Target, ribonuclease H from Chlorobium limicola: MKKRVTIYTDGACSGNPGRGGWGALMMYGTVNRELSGYEPATTNNRMELTAAIEGLDALKEPCVVDLYSDSAYLVNALNQGWLKRWTTNNWTTSAKKSVENIDLWKKILKLVTLHQVTFHKVKGHSDNPFNNRCDELARQAIKNNS

Starting design, a 76-residue minibinder: MSEEEEAVIEKFLASLVKPLTPEEEARLIGELKRHGFTLTYEDIAEAYEQAVESGRKRYTDEEFTALARRIAEALR

Backbone model:
């Protein structure tokens, strides 16, 4: 039986490009684990992807995962089949442009092949205390490295 | 894709960065139709998320959804 883990993630960036941070909250039973990190020159979308990658990468074995993110960028790619399509069309959007952040998308693809991940869209900065905690972790990472 | 078709796609992608007036939207839709583009809601959403960084979005999620559905319906 695979373990069932809940992961909340969030990314933040003070510019485009600019100082970025990410946060992840991993929950298994009554045990919680917080992760965060900083990037000096990045984008908001890259931090959203990085948060998910780092959360999934921290798993020590294949899991069933419910991953929550306020990023339409991340969640739509997984839930509307964009990522799968990109692997068959040489990483090209329907507007005939090259997909951005292919390096990070390839990491996500490997992780969702290893784990059984369901992606859930959450409204950012709402009543959700777990998403709010991830936002705080991301912003604190930026502050601690300014 | 022809040079004319490329120009229409570039106008479409530019429209994802900043809001259009109703008149500009109608002209864009007309250009897309004239060149035979059949963009679905999913095509438009993908282009938007790839072209517009989260911190630079000029539409709320609701505003974008309404726009994307209007364009997709018009091109059906």
């Amino acid at each position: 039986m695979k373990k069932r883990v809940t992961i909340y993630t969030d990314g933040a960036c003070s510019g485009n490009p600019g100082r970025g941070g990410w946060g992840a909250l991993m929950m298994y039973g009554t045990v919680n684990r917080e992760l965060s990190g900083y990037e000096p020159a990045t984008t908001n979308n890259r931090m959203e992807l990085t948060a998910a990658i780092e959360g999934l990468d921290a798993l020590k074995e294949p899991c069933v995962v419910d991953l929550y993110s306020d990023s339409a960028y991340l969640v739509n790619a997984l839930n509307q089949g964009w990522l799968k399509r990109w692997t068959t069309n040489n990483w090209t959007t329907s507007a005939k442009k090259s997909v951005e952040n292919i390096d990070l998308w390839k990491k996500i693809l490997k992780l969702v092949t290893l784990h059984q991940v369901t992606f859930h869209k959450v409204k950012g900065h709402s009543d959700n205390p777990f998403n709010n905690r991830c936002d705080e972790l991301a912003r604190q990472a930026i502050k601690n490295n300014s | 894709m022809s040079e004319e078709e490329e120009a229409v796609i570039e106008k479409f992608l530019a429209s994802l960065v900043k809001p259009l007036t109703p008149e500009e939207e109608a002209r864009l839709i007309g250009e897309l139709k004239r060149h035979g583009f059949t963009l679905t809601y999913e095509d438009i959403a993908e282009a938007y998320e790839q072209a517009v960084e989260s911190g630079r979005k000029r539409y709320t999620d609701e505003e974008f959804t309404a726009l994307a559905r209007r364009i997709a319906e018009a091109l059906r």

The site on the target includes a helical patch (A72, Y73, W82, R85, W86), a loop running from T93 through E100, and a polar corner around N16, N44 and N45. The binder lays its third helix across this surface, with the following loop at the polar corner and its first helix beside target A95 and K97. None of these binders has been made or assayed; all structures and outcomes are computed.

Q: True or false: the mutations E10D and A47M would cost the starting design some predicted binding.

A: False; it is predicted to gain. Binder D10 keeps the salt bridge to target K97, while M47 rests against target S94 and A95, where alanine only grazed A95. Elsewhere, binder D61 gains a salt bridge to target K121. Binder L13 and R56 stop packing against target K97 and N16, respectively, and binder D43 loses its backbone hydrogen bond to target S94. The longer methionine may fill a gap, though neither mutation is tried alone. This becomes the working design.

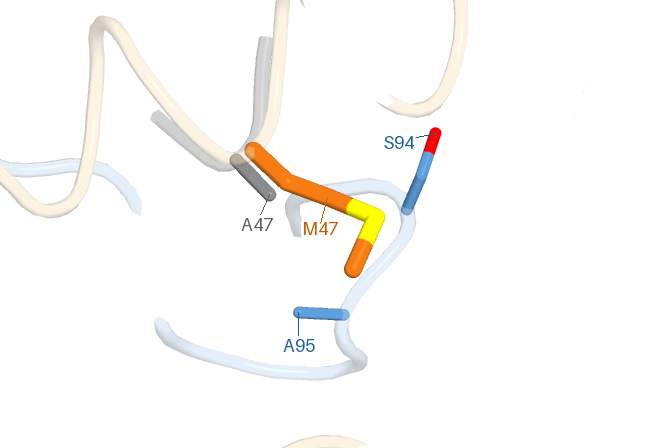
A47M beside target S94 and A95, with the old side chain gray, the new one orange and target residues blue. Here and below, any dashes link polar atoms that lie close in one sampled model; the discussion ignores those that don't recur across predictions.

Q: Do D43L and E49R compromise predicted binding relative to the working design?

A: Yes, severely, and no reliable complex emerges. Binder D43 normally leans on target S94, and E49 lies against target A72, Y73 and W82. A longer, positive side chain may not suit that patch, but either mutation could be responsible.

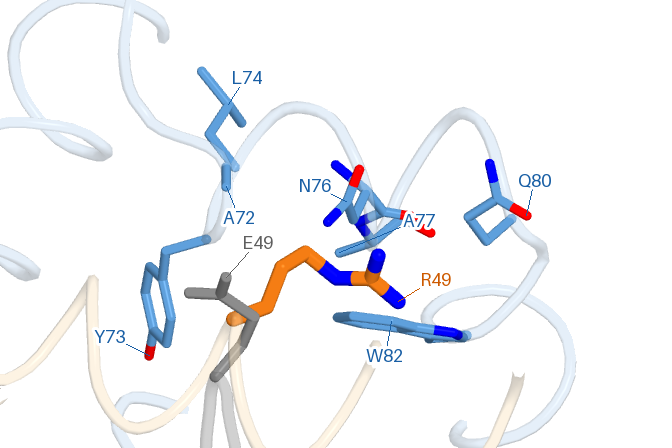
E49R laid onto the earlier design's pose, near target A72, Y73 and W82.

Q: Is the effect of E42D with E53K on predicted affinity enhancing, neutral or detrimental?

A: Strongly detrimental, leaving the binder's placement uncertain. Binder E42 only brushes target W82, whereas E53, in the loop, hydrogen-bonds to target N45, including its backbone. Lysine's side chain cannot accept hydrogen bonds as a carboxylate does, which may contribute.

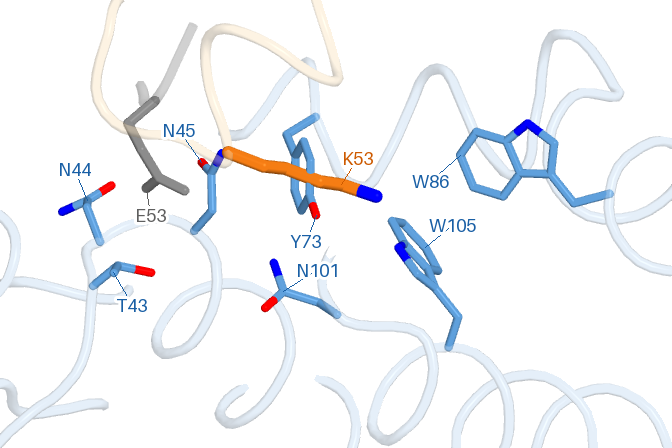
E53K overlaid on the earlier pose, near target T43, N44 and N45.

Q: If E49M and S54T went into the binder, would the modelled complex be more or less stable?

A: Much less stable, with no dependable arrangement. Methionine keeps a long side chain at binder position 49 but removes the acid beside target Y73 and W82. Threonine adds a methyl group where binder S54 hydrogen-bonds to target N44 and N45. The two effects cannot be separated here.

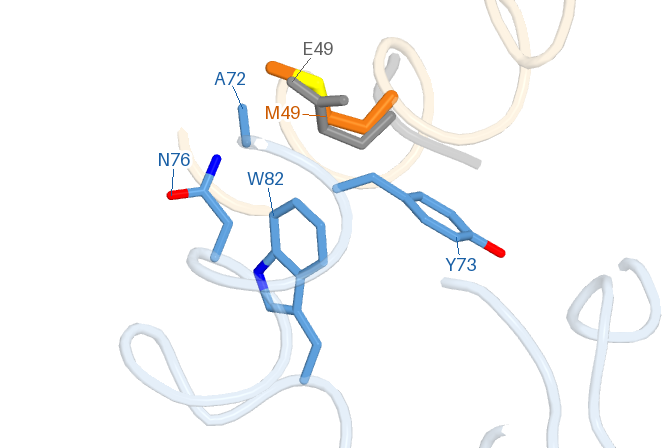
E49M with target A72, Y73, N76 and W82.

Q: Are V52A and D61W expected to impair binding?

A: Yes, greatly; the model cannot settle on a complex. Binder V52, in the loop, has only marginal contact with target N45. D61, on the binder's fourth helix, pairs with target K121, and bulky, neutral tryptophan cannot supply that salt bridge, a plausible part of the loss.

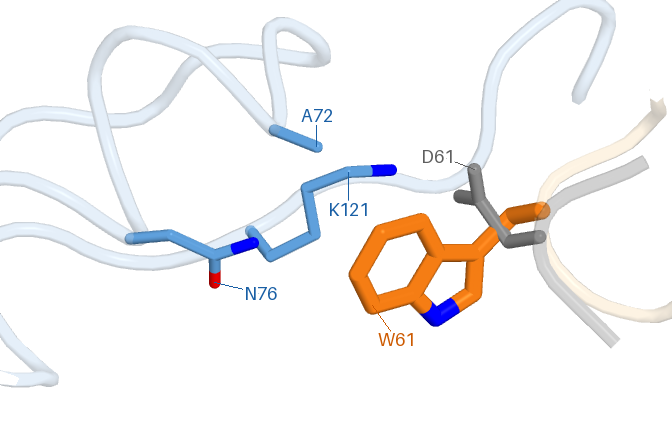
D61W with target A72, N76 and K121.

Q: In the computational model, does E49Q tighten or loosen the complex?

A: It loosens the modelled complex so much that the binder has no clear position. Glutamine is nearly the shape of glutamate and could in principle cover target A72, Y73 and W82 just as well. This single mutation therefore suggests that the carboxylate itself matters, although the packing contacts do not show why.

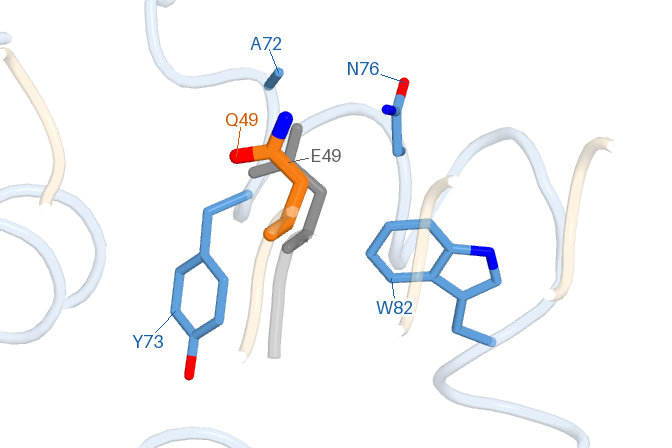
E49Q beside target A72, Y73, N76 and W82.

Q: True or false: E42V would cost the binder some of its computed binding.

A: False; computed binding rises sharply. On the third helix, binder E42 skims target W82, and V42 just reaches target Q80 and W82, while binder A45 loses its packing against W82. These contacts do not explain so large a gain. Perhaps a small nonpolar group is easier to accommodate than a charge at this edge of the patch. The working design now carries E10D, E42V and A47M.

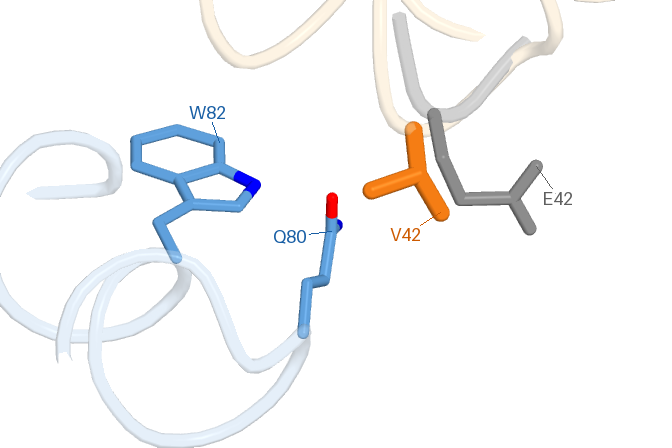
E42V beside target Q80 and W82.

Q: Do L13N and D61W compromise modelled binding relative to the working design?

A: Yes, badly, and no trustworthy structure results. Binder L13, on the first helix, scarcely meets target A95, though polar asparagine could unsettle the helix. D61W again removes the partner of target K121. Both designs containing it fare poorly, but each has a second mutation.

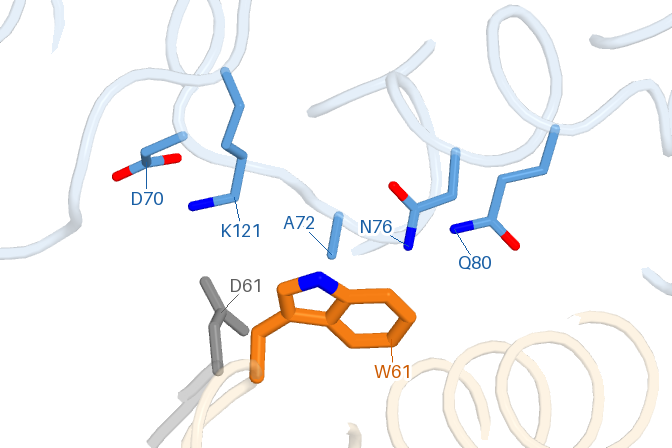
D61W superimposed on the earlier pose, near target D70, A72 and K121.

Q: How would you classify E49I with S54R for predicted affinity: enhancing, neutral or detrimental?

A: Highly detrimental, with the docking left unresolved. In the working design, binder E49 now hydrogen-bonds to the backbone of target Y73, which isoleucine's side chain cannot do. Arginine also puts a long, charged group where little binder S54 bonds to target N45. Either change could hurt.

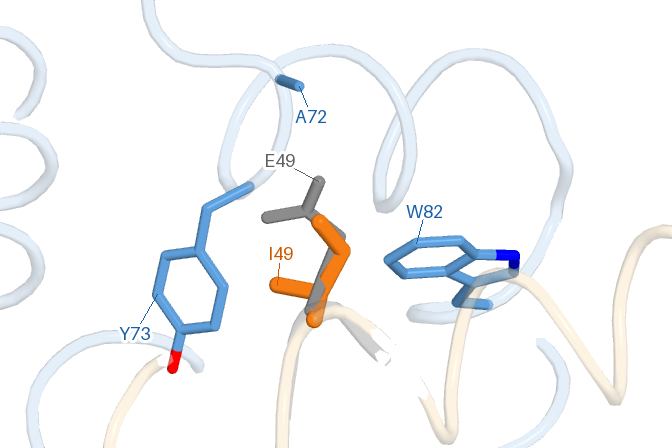
E49I with target A72, Y73 and W82.

Q: With M47A and Q50E in the binder, would the computed complex be more or less stable?

A: Far less stable, although a bound structure is still predicted. Binder A47 hardly reaches target S94 and A95, which methionine covered. Binder E50 keeps glutamine's hydrogen bond to the backbone of target E100 and its contact with target T93, but no longer lies against target W86. Thinner packing at both positions may explain the loss, as may a new negative charge near target E100.

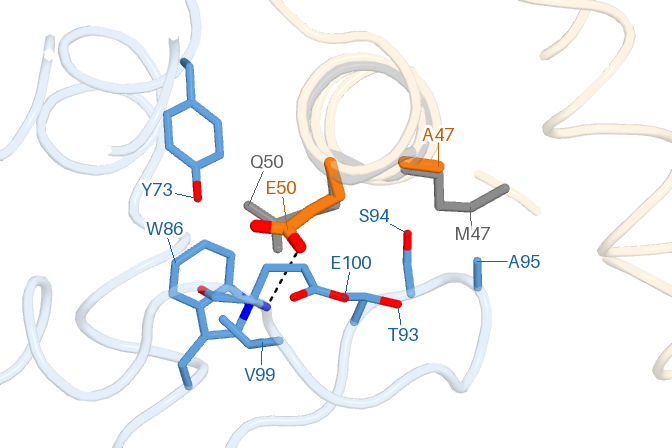
Q50E and M47A with target W86, T93, S94, A95 and E100.

Q: Are M47A and S54A predicted to impair binding?

A: Yes, heavily, and the binder finds no convincing seat. One alanine gives up methionine's reach to target S94 and A95; the other removes the hydroxyl that bonds to target N45. Each trims away an interaction, and their shares of the damage are unknown.

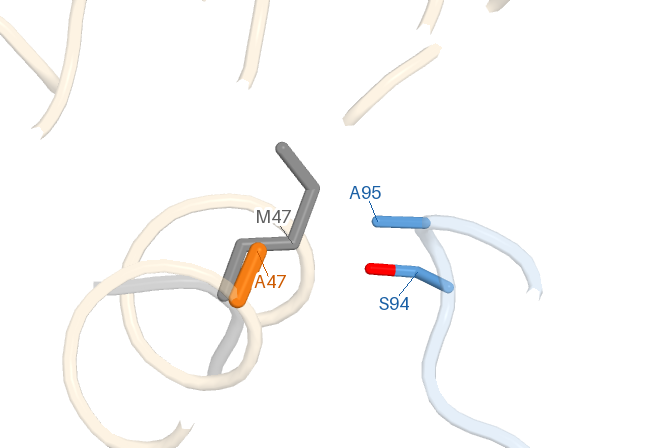
M47A beside target S94 and A95.

Q: In the model, do I9V and E46D tighten or loosen the complex?

A: They loosen it drastically, leaving no well-defined prediction. Binder I9 rests on target A95. Binder E46 nestles against target W82, W86 and T93, forms a salt bridge with R85, and hydrogen-bonds to W86 and S94. Aspartate keeps the charge but is a carbon shorter, so it may fall short of that network. The smaller valine could also contribute.

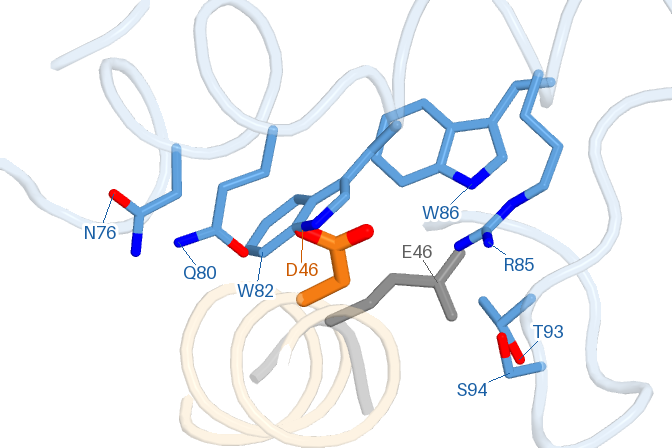
E46D laid onto the earlier pose, among target W82, R85, W86, T93 and S94.

Q: True or false: E49L would cost the binder some predicted binding.

A: True, a great deal, and the bound geometry becomes uncertain. Leucine might seem a natural partner for target Y73 and W82, but it has neither glutamate's charge nor its hydrogen bond to the Y73 backbone. Hydrophobic surface alone appears insufficient here.

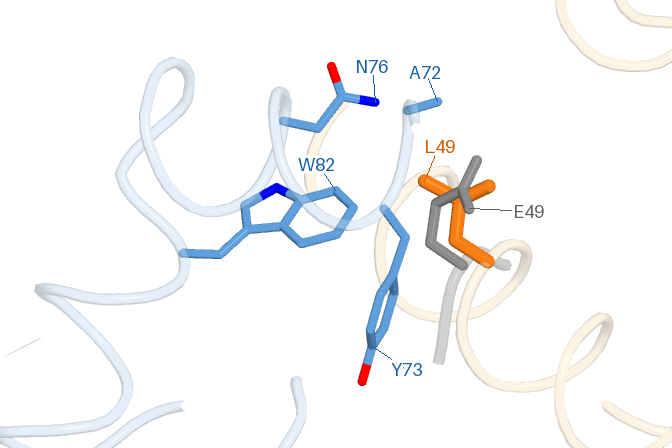
E49L with target A72, Y73, N76 and W82.

Q: Relative to the working design, do A45V and E53I compromise computed binding?

A: Yes, by a wide margin, with no credible complex. Binder A45 sits at the fringe of target Q80 and W82, where branched valine may fit poorly. Isoleucine cannot reproduce the hydrogen bonds from binder E53 to target N44 and N45. Both are possible causes.

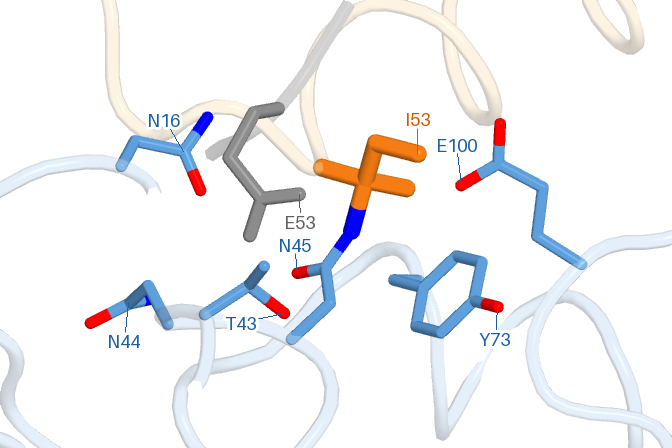
E53I beside target N16, T43, N44 and N45.

Q: Is E53R enhancing, neutral or detrimental to predicted affinity?

A: Very detrimental; the binder can no longer be placed reliably. Binder E53 touches target N16 and T43 and bonds to the backbone of target N44 and N45, at the start of a helix. Such sites often offer free NH groups that welcome a carboxylate. That would account for arginine's result and agrees with the lysine and isoleucine designs.

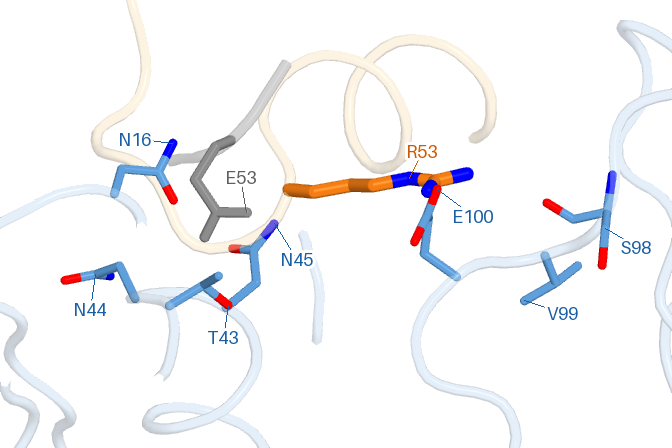
E53R overlaid on the earlier pose, near target N16, T43, N44 and N45.

Q: If A45Y went into the binder, would the predicted complex be more or less stable?

A: Much less stable, without a clear binding mode. Binder A45 makes only glancing contact with target Q80 and W82, but light contact need not mean spare room. Tyrosine probably crowds the interface, a reading that also fits the design containing A45V.

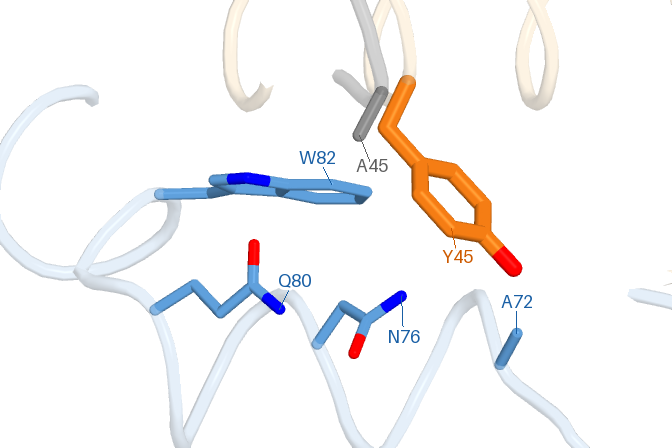
A45Y with target A72, N76, Q80 and W82.

Q: Does E62K impair modelled binding to the target?

A: Yes, plainly, though not drastically. Binder E62, on the fourth helix, lies just within reach of target K123, while K62 makes no lasting target contact. Reversing the charge may turn a weak attraction into repulsion.

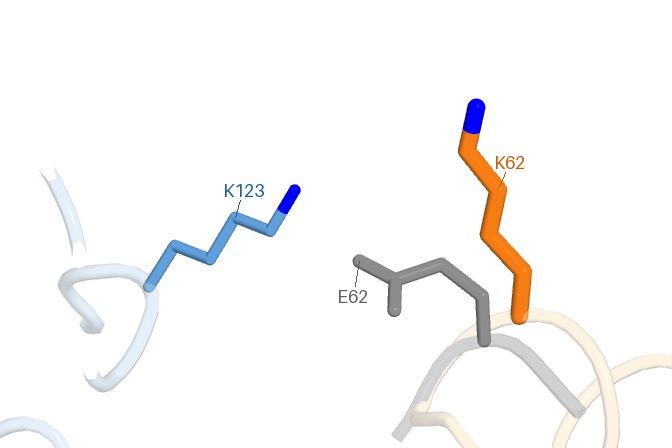
E62K near target K123.

Q: In the computational model, do E53D and R56N tighten or loosen the complex?

A: They tighten the modelled complex. Binder D53 preserves the hydrogen bonds to target N44 and N45, and its packing shifts from target T43 to N44. Binder N56, like the arginine before it, only grazes target N16. Binder V42 now settles against target Q80, and the backbone of binder S54 gains a hydrogen bond to target N45. The shorter acid may draw the loop closer, but the credit belongs to the pair. Both mutations join the working design.

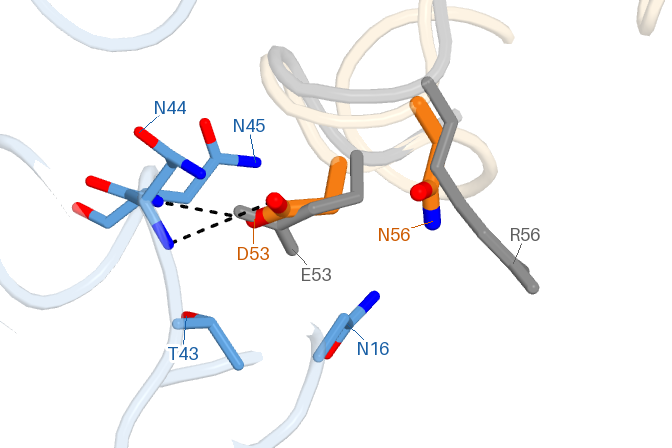
E53D and R56N with target N16, T43, N44 and N45.

Q: True or false: E49I with E62Q would cost the binder some of its expected binding.

A: True; the predicted loss is large, and no firm arrangement remains. Isoleucine again removes the acid that bonds to the backbone of target Y73, while glutamine neutralizes the charge near target K123. The single mutations at binder position 49 make E49I the likelier cause, without clearing E62Q.

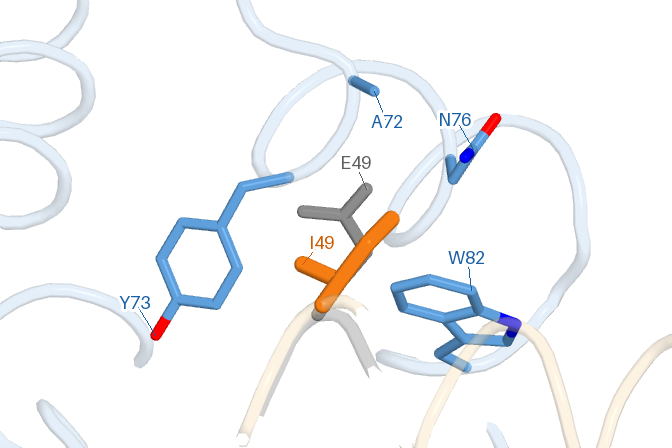
E49I beside target A72, Y73, N76 and W82.

The best design overall carries E10D, E42V, A47M, E53D and R56N, and is predicted to bind far better than the start, with a confidently modelled interface: MSEEEEAVIDKFLASLVKPLTPEEEARLIGELKRHGFTLTYVDIAEMYEQAVDSGNKRYTDEEFTALARRIAEALR

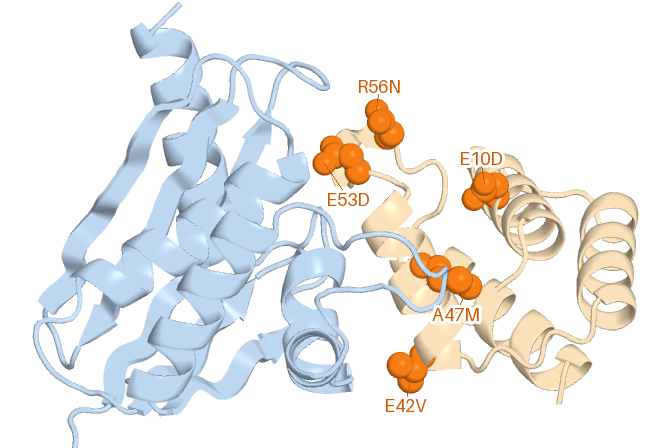
The whole final complex, with the target pale blue, the binder pale orange and side chains that differ from the start as orange spheres.

What, then, does this target want? The predictions favor an interface carried by the binder's third helix and the loop after it, with precisely placed acids. Binder E46 reaches target R85, W86 and S94; binder E49 lies against target Y73 and W82; and an acid at binder position 53, aspartate in the best design, meets the backbone of target N44 and N45. The case is firmest at position 49, where even glutamine fails as a substitute.

Around these, the predictions favor valine over glutamate at binder position 42 and a small residue at 45. On the weaker evidence of paired mutations, they also favor binder M47 against target S94 and A95, neutral Q50 against target W86, and the small hydroxyl of S54 beside target N45. At the rim, binder acids at 10, 61 and 62 face target K97, K121 and K123, respectively.

They argue against neutral or positive replacements for the central acids, bulk at binder position 45, a positive charge at 62 and, more tentatively, shorter side chains at 46 or 47 and tryptophan at 61.